Side-chain changes in a minibinder against a bacterial HEPN domain protein

The target is a HEPN domain-containing protein from bacteria.

Target sequence: MKTAEEDLRAAEILAQAGAFAQACFYAQQSAEKAVKALWYAIDADPWGHSVQKLILDFPKKQTLPDLDRWIEQAALLDKFYIPTRYPNGLPDLTPGQVYTRKDAQQGLETAQAIVAASREWLVQNVE

Starting binder sequence: SQREELRRRVFERVVELVDEEPVFRPYSRAELEEAIRRQTDELMANFRPIPLNEEDFRLALNAIAEIVLNQMRAELAERARQ

Structure prediction before any mutation:
């Protein structure tokens, strides 16, 4: 959870600085790490970069309050993930792809919701 | 300015990271430093000045340095394919 919250704050800073593409990427990364923390909390091994798939495959997904909301929000964030990358790298931004302040705001709000819900689940289920 | 301090700290941090990563060993220091400076300047060209407290400065520094390092890795992978 700490790295997810740090990535979320980094996304906020990048958006404030006008780096909207990078902000969207870190927003997706923050949610990905938050959901992976749920997997680690039950001694499961998460795989991949899709936030939606991580939620759908989560062994205890029936314990997530408002699962449909989690899935909808994850799908929005997955639009910011571009699956072209080198190991440990950020995605190569497609030429002509323009990320706006509105995209960054939407990504931040959505990522915040997933990170907060993940933290709440961990508090209630792991302590 | 804080923006110029951030740029300097990013450059220094990426130099340290490159020194630790074996994939960069075949390249000269001058070649690596020029690439790091180019990637840092390109990334920060669109970076607007904003006031950052000490913790936010640290988070921004780490995030921007990670982005630059990954762009360095991408550049090397492209060279290897040529």
């Amino acid at each position: 959870m700490k790295t997810a919250e740090e990535d979320l704050r980094a996304a906020e800073i990048l958006a404030q600085a006008g780096a909207f593409a990078q902000a969207c990427f870190y927003a997706q990364q923050s949610a990905e790490k938050a959901v992976k923390a749920l997997w680690y909390a039950i001694d499961a091994d998460p795989w991949g970069h899709s936030v939606q798939k991580l939620i759908l495959d989560f062994p205890k997904k029936q314990t997530l309050p408002d699962l449909d909301r989690w899935i909808e929000q994850a799908a929005l964030l997955d639009k910011f993930y571009i699956p072209t990358r080198y190991p440990n790298g950020l995605p190569d931004l497609t030429p002509g792809q323009v990320y706006t302040r509105k995209d960054a705001q939407q990504g931040l709000e959505t990522a915040q919701a997933i990170v907060a819900a993940s933290r709440e689940w961990l508090v209630q289920n792991v302590e | 300015s804080q923006r110029e301090e951030l740029r300097r700290r990013v450059f220094e941090r990426v130099v340290e990271l490159v020194d630790e990563e074996p994939v960069f060993r075949p390249y000269s220091r001058a070649e690596l430093e020029e690439a790091i400076r180019r990637q840092t300047d390109e990334l920060m060209a669109n970076f607007r000045p904003i006031p950052l407290n000490e913790e936010d400065f640290r988070l921004a520094l780490n995030a921007i340095a990670e982005i630059v390092l990954n762009q360095m890795r991408a550049e090397l992978a492209e060279r290897a394919r040529q």

All structures and effects on binding described here are computed rather than measured, so they may be mistaken.

1. F47A removes the aromatic ring of Phe47, a binder loop residue that rests against Ala17 of the target. The variant ranks lower than the starting design, which remains the incumbent, the best design so far. The model cannot place the mutant on the target with confidence, so its contacts are unknown. A likely reason for the drop is that a methyl group cannot cover the nonpolar surface that the ring covers.

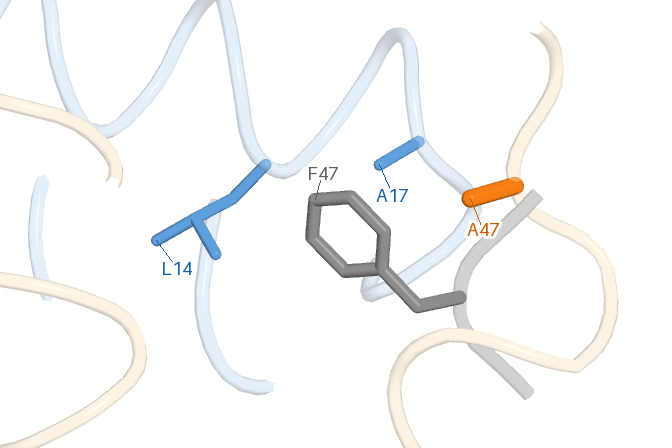
F47A, with the old side chain in gray, the new one in orange, and target residues Leu14 and Ala17 in blue. Only one of the repeated predictions is pictured each time, with dashes for its possible hydrogen bonds; some don't hold up in repeat predictions, and the text doesn't count them.

2. L59W puts tryptophan in the binder's third helix, where Leu59 lies against the target's Glu6 and Arg9. It underperforms by a wide margin in silico, and leucine stays. No reliable bound arrangement emerges. Because this position faces directly onto a target helix, the large, rigid indole probably has too little room.

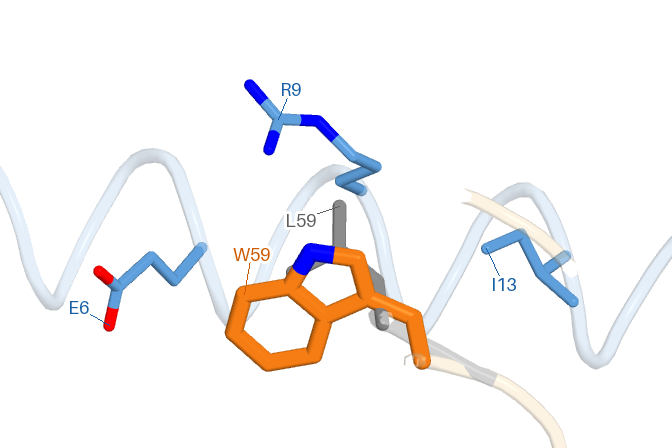
L59W, shown with target residues Glu6, Arg9 and Ile13.

3. R73Q replaces a charged side chain farther along the third helix with a shorter, neutral one. The original Arg73 only grazes Asn88 in a target loop. The ranking is essentially unchanged, and the mutation is not kept. Gln73 makes no lasting contact with the target, which suggests that the arginine's light touch contributes little in this design.

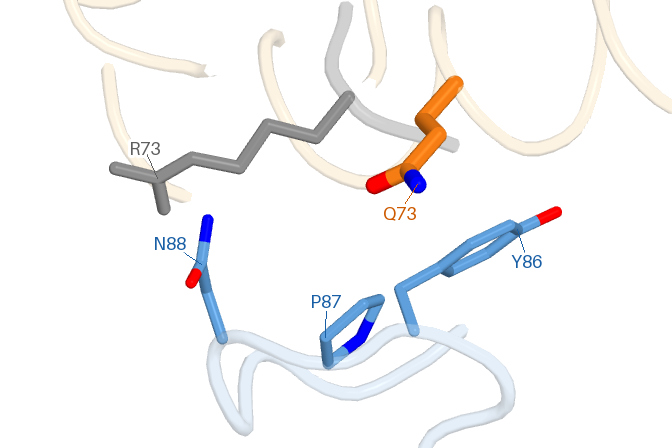
R73Q, shown with target residues Tyr86, Pro87 and Asn88.

4. D56E lengthens an acidic side chain of the third helix by one methylene group. In the incumbent, Asp56 forms a salt bridge with the target's Arg9 and sits against its Ile13. The variant ranks lower and is set aside. Its position on the target is uncertain, so the fate of the salt bridge cannot be read. Since the charge is the same, geometry is the likely issue: aspartate may hold its carboxylate at a distance that suits Arg9, while glutamate adds reach and flexibility.

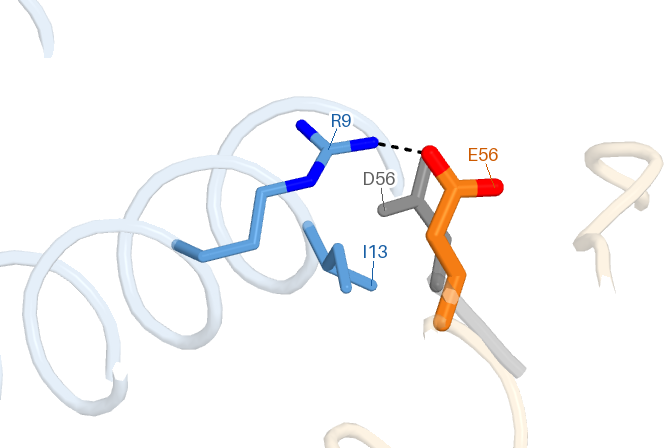
D56E beside Arg9 and Ile13 of the target.

5. L59I exchanges the binder's Leu59, which contacts target Glu6 and Arg9, for an isomer that branches closer to the backbone. This variant outperforms the incumbent in silico and takes its place. Ile59 keeps the contact with Arg9 and trades Glu6 for the target's Ala10 and Ile13. One helical turn away, the backbone of binder Ala63 gains a hydrogen bond to target Tyr26. The two isomers are the same size, so the benefit probably comes from shape, with isoleucine meeting a more nonpolar part of the target helix.

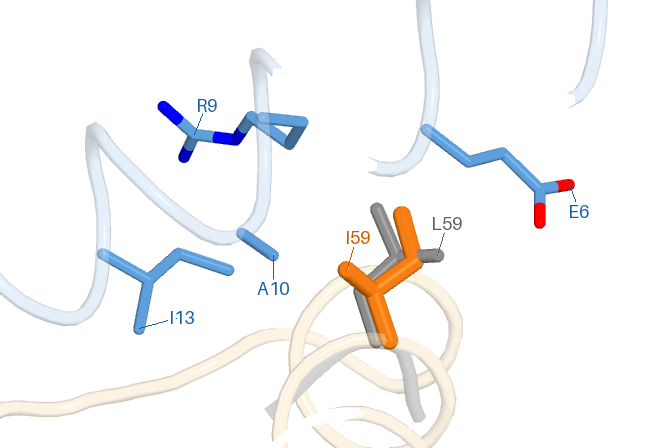
L59I, shown with target residues Glu6, Arg9, Ala10 and Ile13.

6. I50L makes the opposite exchange in the binder's loop, where Ile50 leans on the target's Gln16 and Ala17. It ranks lower than the incumbent, so Ile50 is retained. Leu50 still reaches Gln16 but loses Ala17. Its binder neighbors are affected too: Arg48 no longer nestles against Ala17, and Leu52 parts from target Ile13. Isoleucine's branching may help hold the whole loop in a shape that follows the target helix.

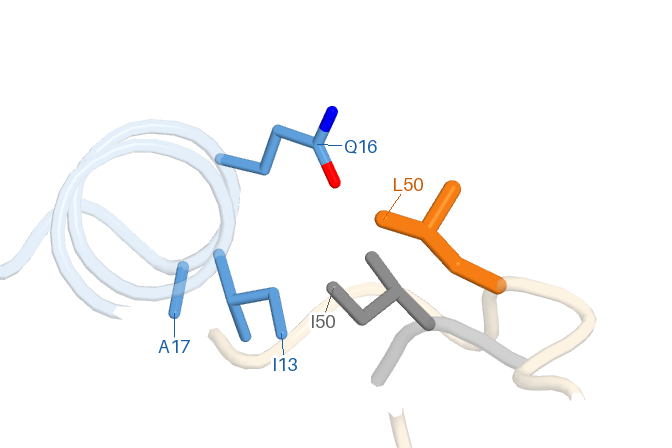
I50L alongside the target's Ile13, Gln16 and Ala17.

7. I67V trims one carbon from Ile67, a residue of the third helix that touches the target's Gln22 and Tyr26. The variant underperforms in silico and is dropped. Val67 keeps Gln22 but no longer meets Tyr26, and the contact between binder Leu52 and target Ile13 also disappears. Valine has the same branching as isoleucine, so the missing reach toward the aromatic ring is the likely cost.

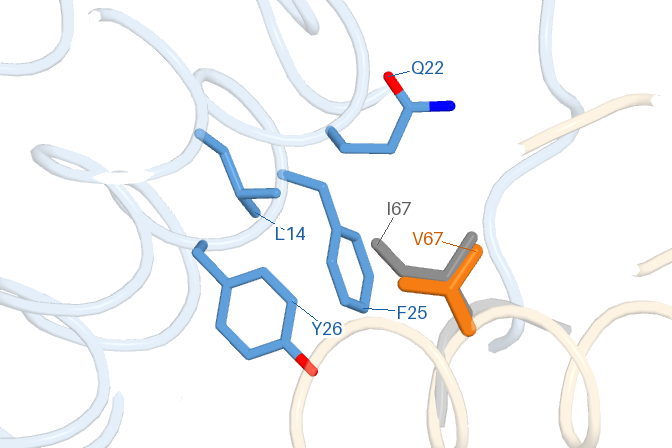
I67V, shown with target residues Leu14, Gln22, Phe25 and Tyr26.

8. A63F adds a phenyl ring to the binder's Ala63, which lies against target Tyr26 and hydrogen-bonds to it through the backbone. The result ranks far lower, and alanine stays. The prediction does not settle on a trustworthy complex. Where even the backbone is within bonding distance of the target, there is probably little space for a side chain, and a ring could force the helices apart.

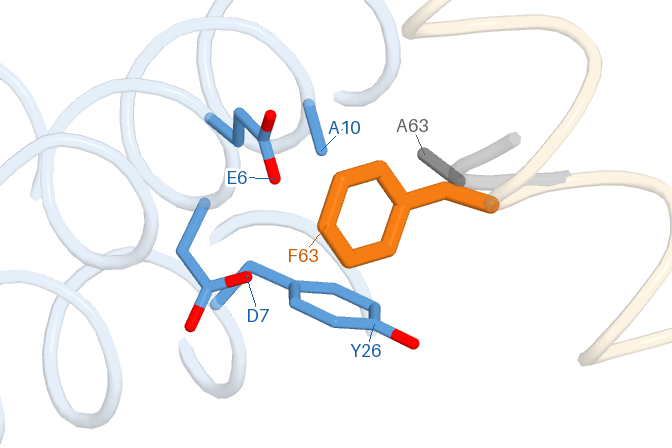
A63F with Glu6, Asp7, Ala10 and Tyr26 of the target.

9. A77E introduces a negative charge near the end of the third helix, where Ala77 has no persistent contact with the target. The variant ranks about level with the incumbent and is not adopted. Glu77 finds no stable partner either. It probably stays in solvent, where a charge is easy to accommodate but adds little to the interface.

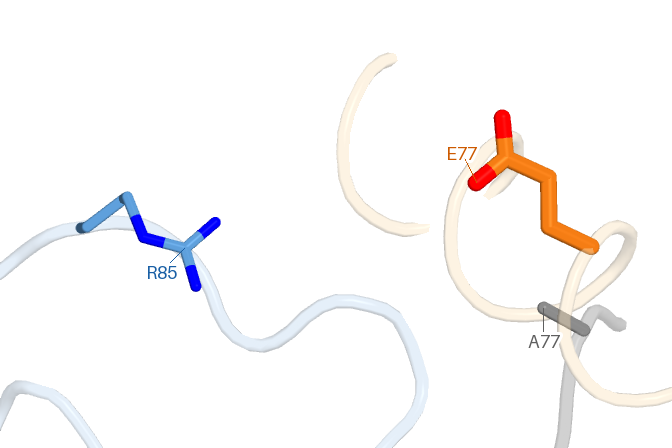
A77E, shown with target residue Arg85.

10. E55R reverses the charge of the binder's Glu55, which sits early in the third helix, close to the similarly negative Glu6 of the target. The ranking hardly moves, and the incumbent stands. Arg55 ends up near the target's positive Arg9, while binder Leu43 loses its contact with target Gln22. Because this target helix presents both charges side by side, the reversal may simply exchange one repulsion for another.

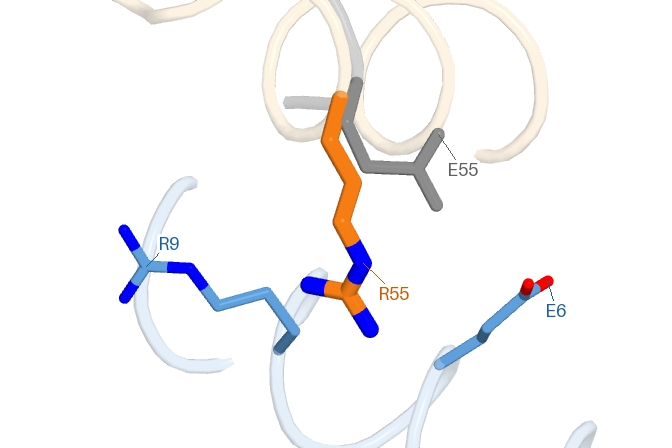
E55R beside target residues Glu6 and Arg9.

11. R3M replaces Arg3, in the binder's first helix, with uncharged methionine. The arginine has no sustained contact with the target. This variant ranks higher and becomes the incumbent, now carrying R3M/L59I. Met3 does not engage the target either, although elsewhere binder Ile50 gains a contact with target Ile13. An indirect effect on the binder's fold is possible, but the contacts at position 3 do not explain the result.

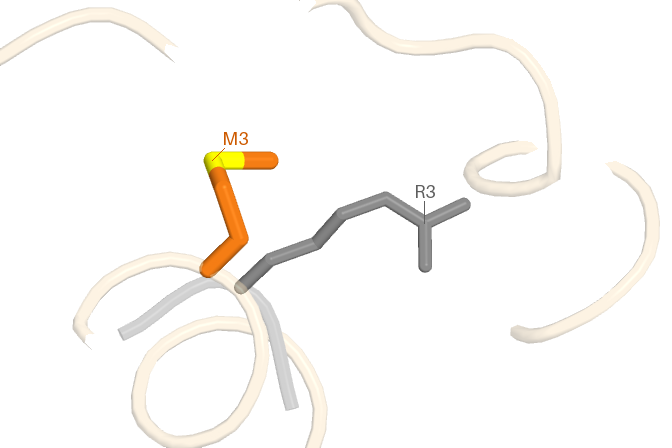
R3M, with no target residue close enough to be drawn.

12. N70Q extends the amide side chain of Asn70, which projects from the third helix onto Leu90 in a target loop. In silico the variant performs much like the incumbent, so asparagine stays. Gln70 preserves the Leu90 contact, while binder Glu66 loses its hydrogen bond to target Tyr26. Either amide length seems acceptable here, and that hydrogen bond may not be decisive.

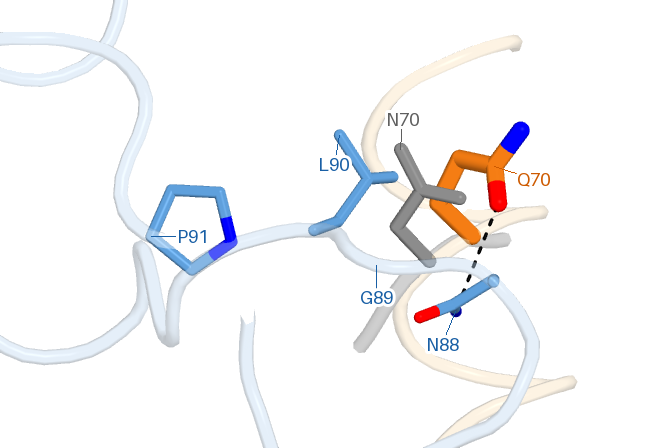
N70Q, shown with target residues Asn88, Gly89, Leu90 and Pro91.

13. R73K keeps the positive charge at binder position 73 but replaces the guanidinium group with an amine. In the current incumbent, Arg73 brushes the target's Asn88 and Gly89. The two designs rank about equally, and arginine is retained. Lys73 makes only a glancing contact with target Tyr86. Neither side chain appears engaged enough for the difference to matter.

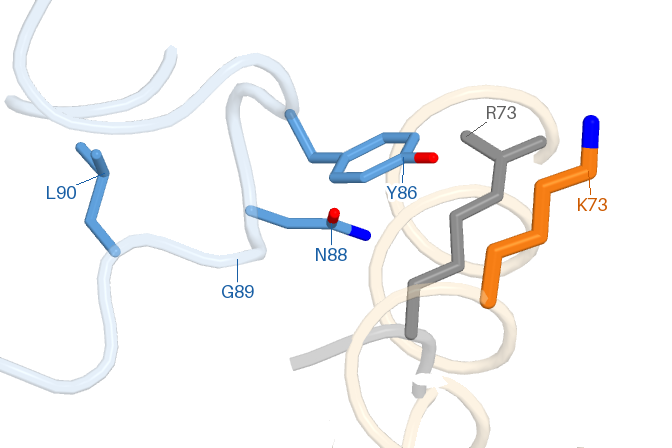
R73K with the target's Tyr86, Asn88, Gly89 and Leu90.

14. R73W places a large aromatic group at the same site, in place of the arginine that skims target Asn88 and Gly89. There is no appreciable change in rank, and the mutation is left behind. Trp73 settles against the target's Tyr86, but binder Ala77, which touches that tyrosine in the present incumbent, loses its contact. The gain and loss may cancel. Together with the glutamine and lysine variants, this points to a roomy, permissive position.

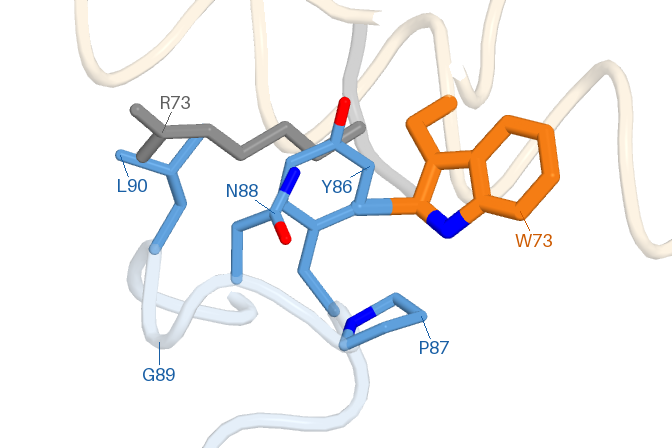
R73W, shown with target residues Tyr86, Pro87, Asn88, Gly89 and Leu90.

15. R48Q neutralizes Arg48 in the binder's loop. This residue rests on target Ala17, shares a backbone-to-backbone hydrogen bond with it, and brings its positive charge near target Arg101. The variant ranks on a par with the incumbent, which is kept. Gln48 preserves both interactions with Ala17 and removes the pairing of like charges. Elsewhere, binder Asn70 gains contact with target Asn88, and binder Ala77 loses target Tyr86. The backbone interaction, which either residue can supply, probably matters more here than the charge.

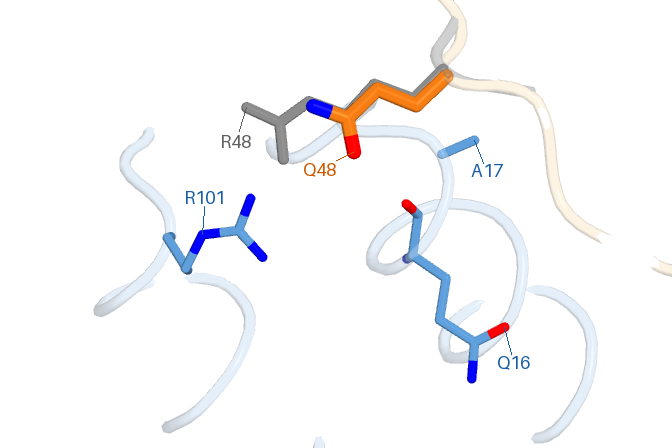
R48Q alongside target residues Gln16, Ala17 and Arg101.

16. L43F puts an aromatic ring in the binder's second helix, where Leu43 touches the target's Gln22. The variant outperforms the incumbent in silico, and the mutation is carried forward with R3M/L59I. Phe43 spans both Gln22 and Ala19 of the target. Other contacts shift as well: binder Ile67 reaches target Leu14, binder Asn70 hydrogen-bonds to the backbone of target Leu90, and binder Arg73 lies against target Gly89. Meanwhile, binder Phe47 gives up contacts it had acquired with target Leu14 and Ala19. The larger ring plausibly fills this part of the interface better and adjusts how the third helix sits.

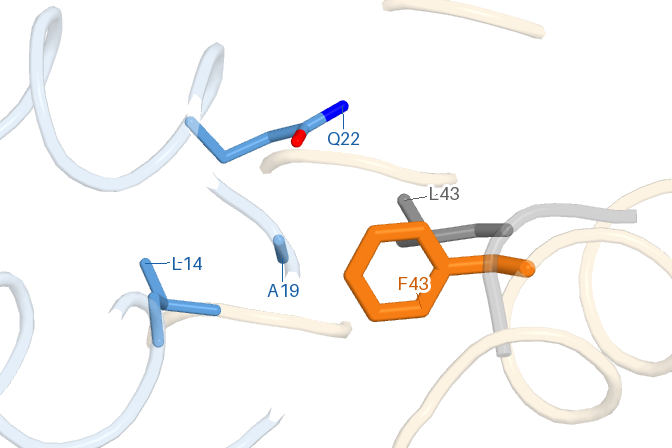
L43F, shown with target residues Leu14, Ala19 and Gln22.

17. I59W substitutes tryptophan for the binder's Ile59, which fits against the target's Arg9, Ala10 and Ile13. It ranks far lower, and isoleucine remains. The model gives no dependable placement for this variant. Tryptophan has now fared poorly here in two different backgrounds, which strengthens the inference that the site has room for a medium-sized aliphatic group but not for an indole.

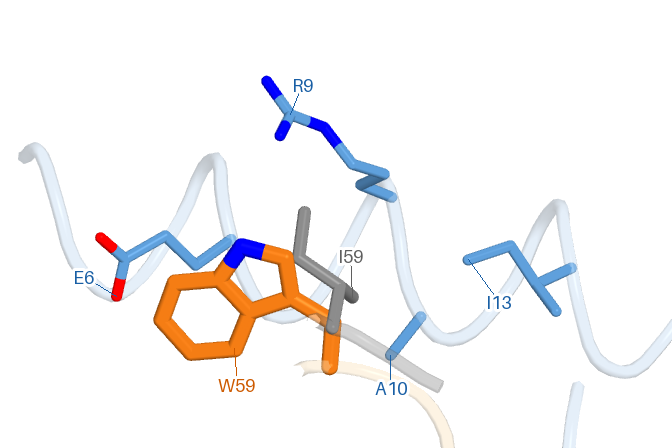
I59W with Glu6, Arg9, Ala10 and Ile13 of the target.

18. A77L enlarges the binder's Ala77, which in the incumbent touches target Tyr86. The ranking stays about where it was, and the mutation is not kept. Leu77 also contacts Tyr86, but binder Asn70 loses its hydrogen bond to the backbone of target Leu90, and binder Arg73 loses its contact with target Gly89. Any benefit from the added nonpolar surface may be offset by these losses, or the position may simply be too peripheral to matter much.

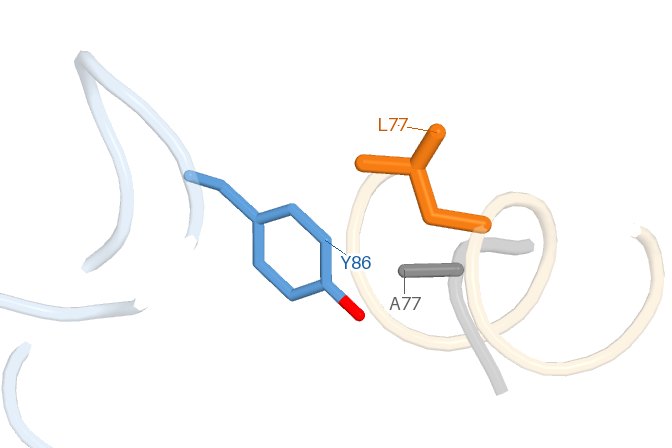
A77L beside target residue Tyr86.

The best design overall is R3M/L43F/L59I. It ranks far higher than the starting design, and its interface is predicted with confidence.

Final binder sequence: SQMEELRRRVFERVVELVDEEPVFRPYSRAELEEAIRRQTDEFMANFRPIPLNEEDFRIALNAIAEIVLNQMRAELAERARQ

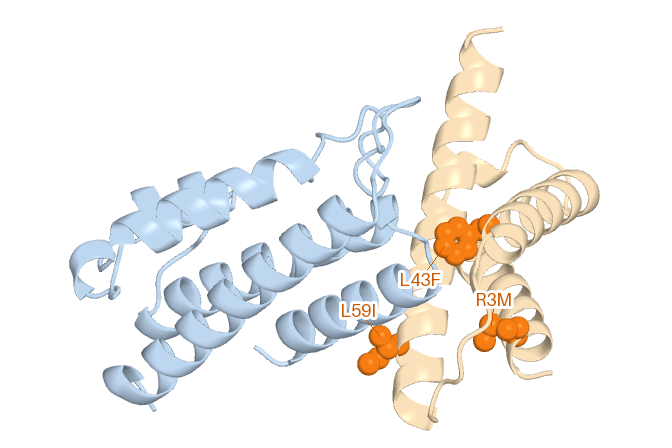
The whole final complex, with the target in pale blue, the binder in pale orange, and the side chains changed by R3M/L43F/L59I as orange spheres.

The predictions favor a binder whose third helix fits closely against the target's helical surface around Arg9, Ala10, Ile13, Gln22 and Tyr26. On that binder helix, position 59 does best with isoleucine, position 63 with small alanine rather than phenylalanine, and position 67 with isoleucine rather than the shorter valine. Salt bridges border this patch, from binder Asp56 to target Arg9 and from binder Arg58 to target Glu6. Aspartate is preferred to glutamate at 56, while no variant tests position 58.

Around the target's Gln16, Ala17 and Ala19, the predictions favor phenylalanine at binder positions 43 and 47 and isoleucine at 50. Position 48 supplies a backbone hydrogen bond to Ala17 with either arginine or glutamine. Away from the interface, methionine is preferred to arginine at binder position 3, for reasons that remain unclear. Binder positions 70, 73 and 77, which face the target loop from Tyr86 to Leu90, accept the substitutions tried without clear gain or loss, as does position 55.

For predicted binding, the main things to avoid are bulky aromatic side chains at binder positions 59 and 63, followed by smaller side chains at 47 and 67. Even conservative exchanges at 50 and 56 lower the ranking, so the closely fitted parts of this interface appear to select for side-chain length and branching as well as chemical class.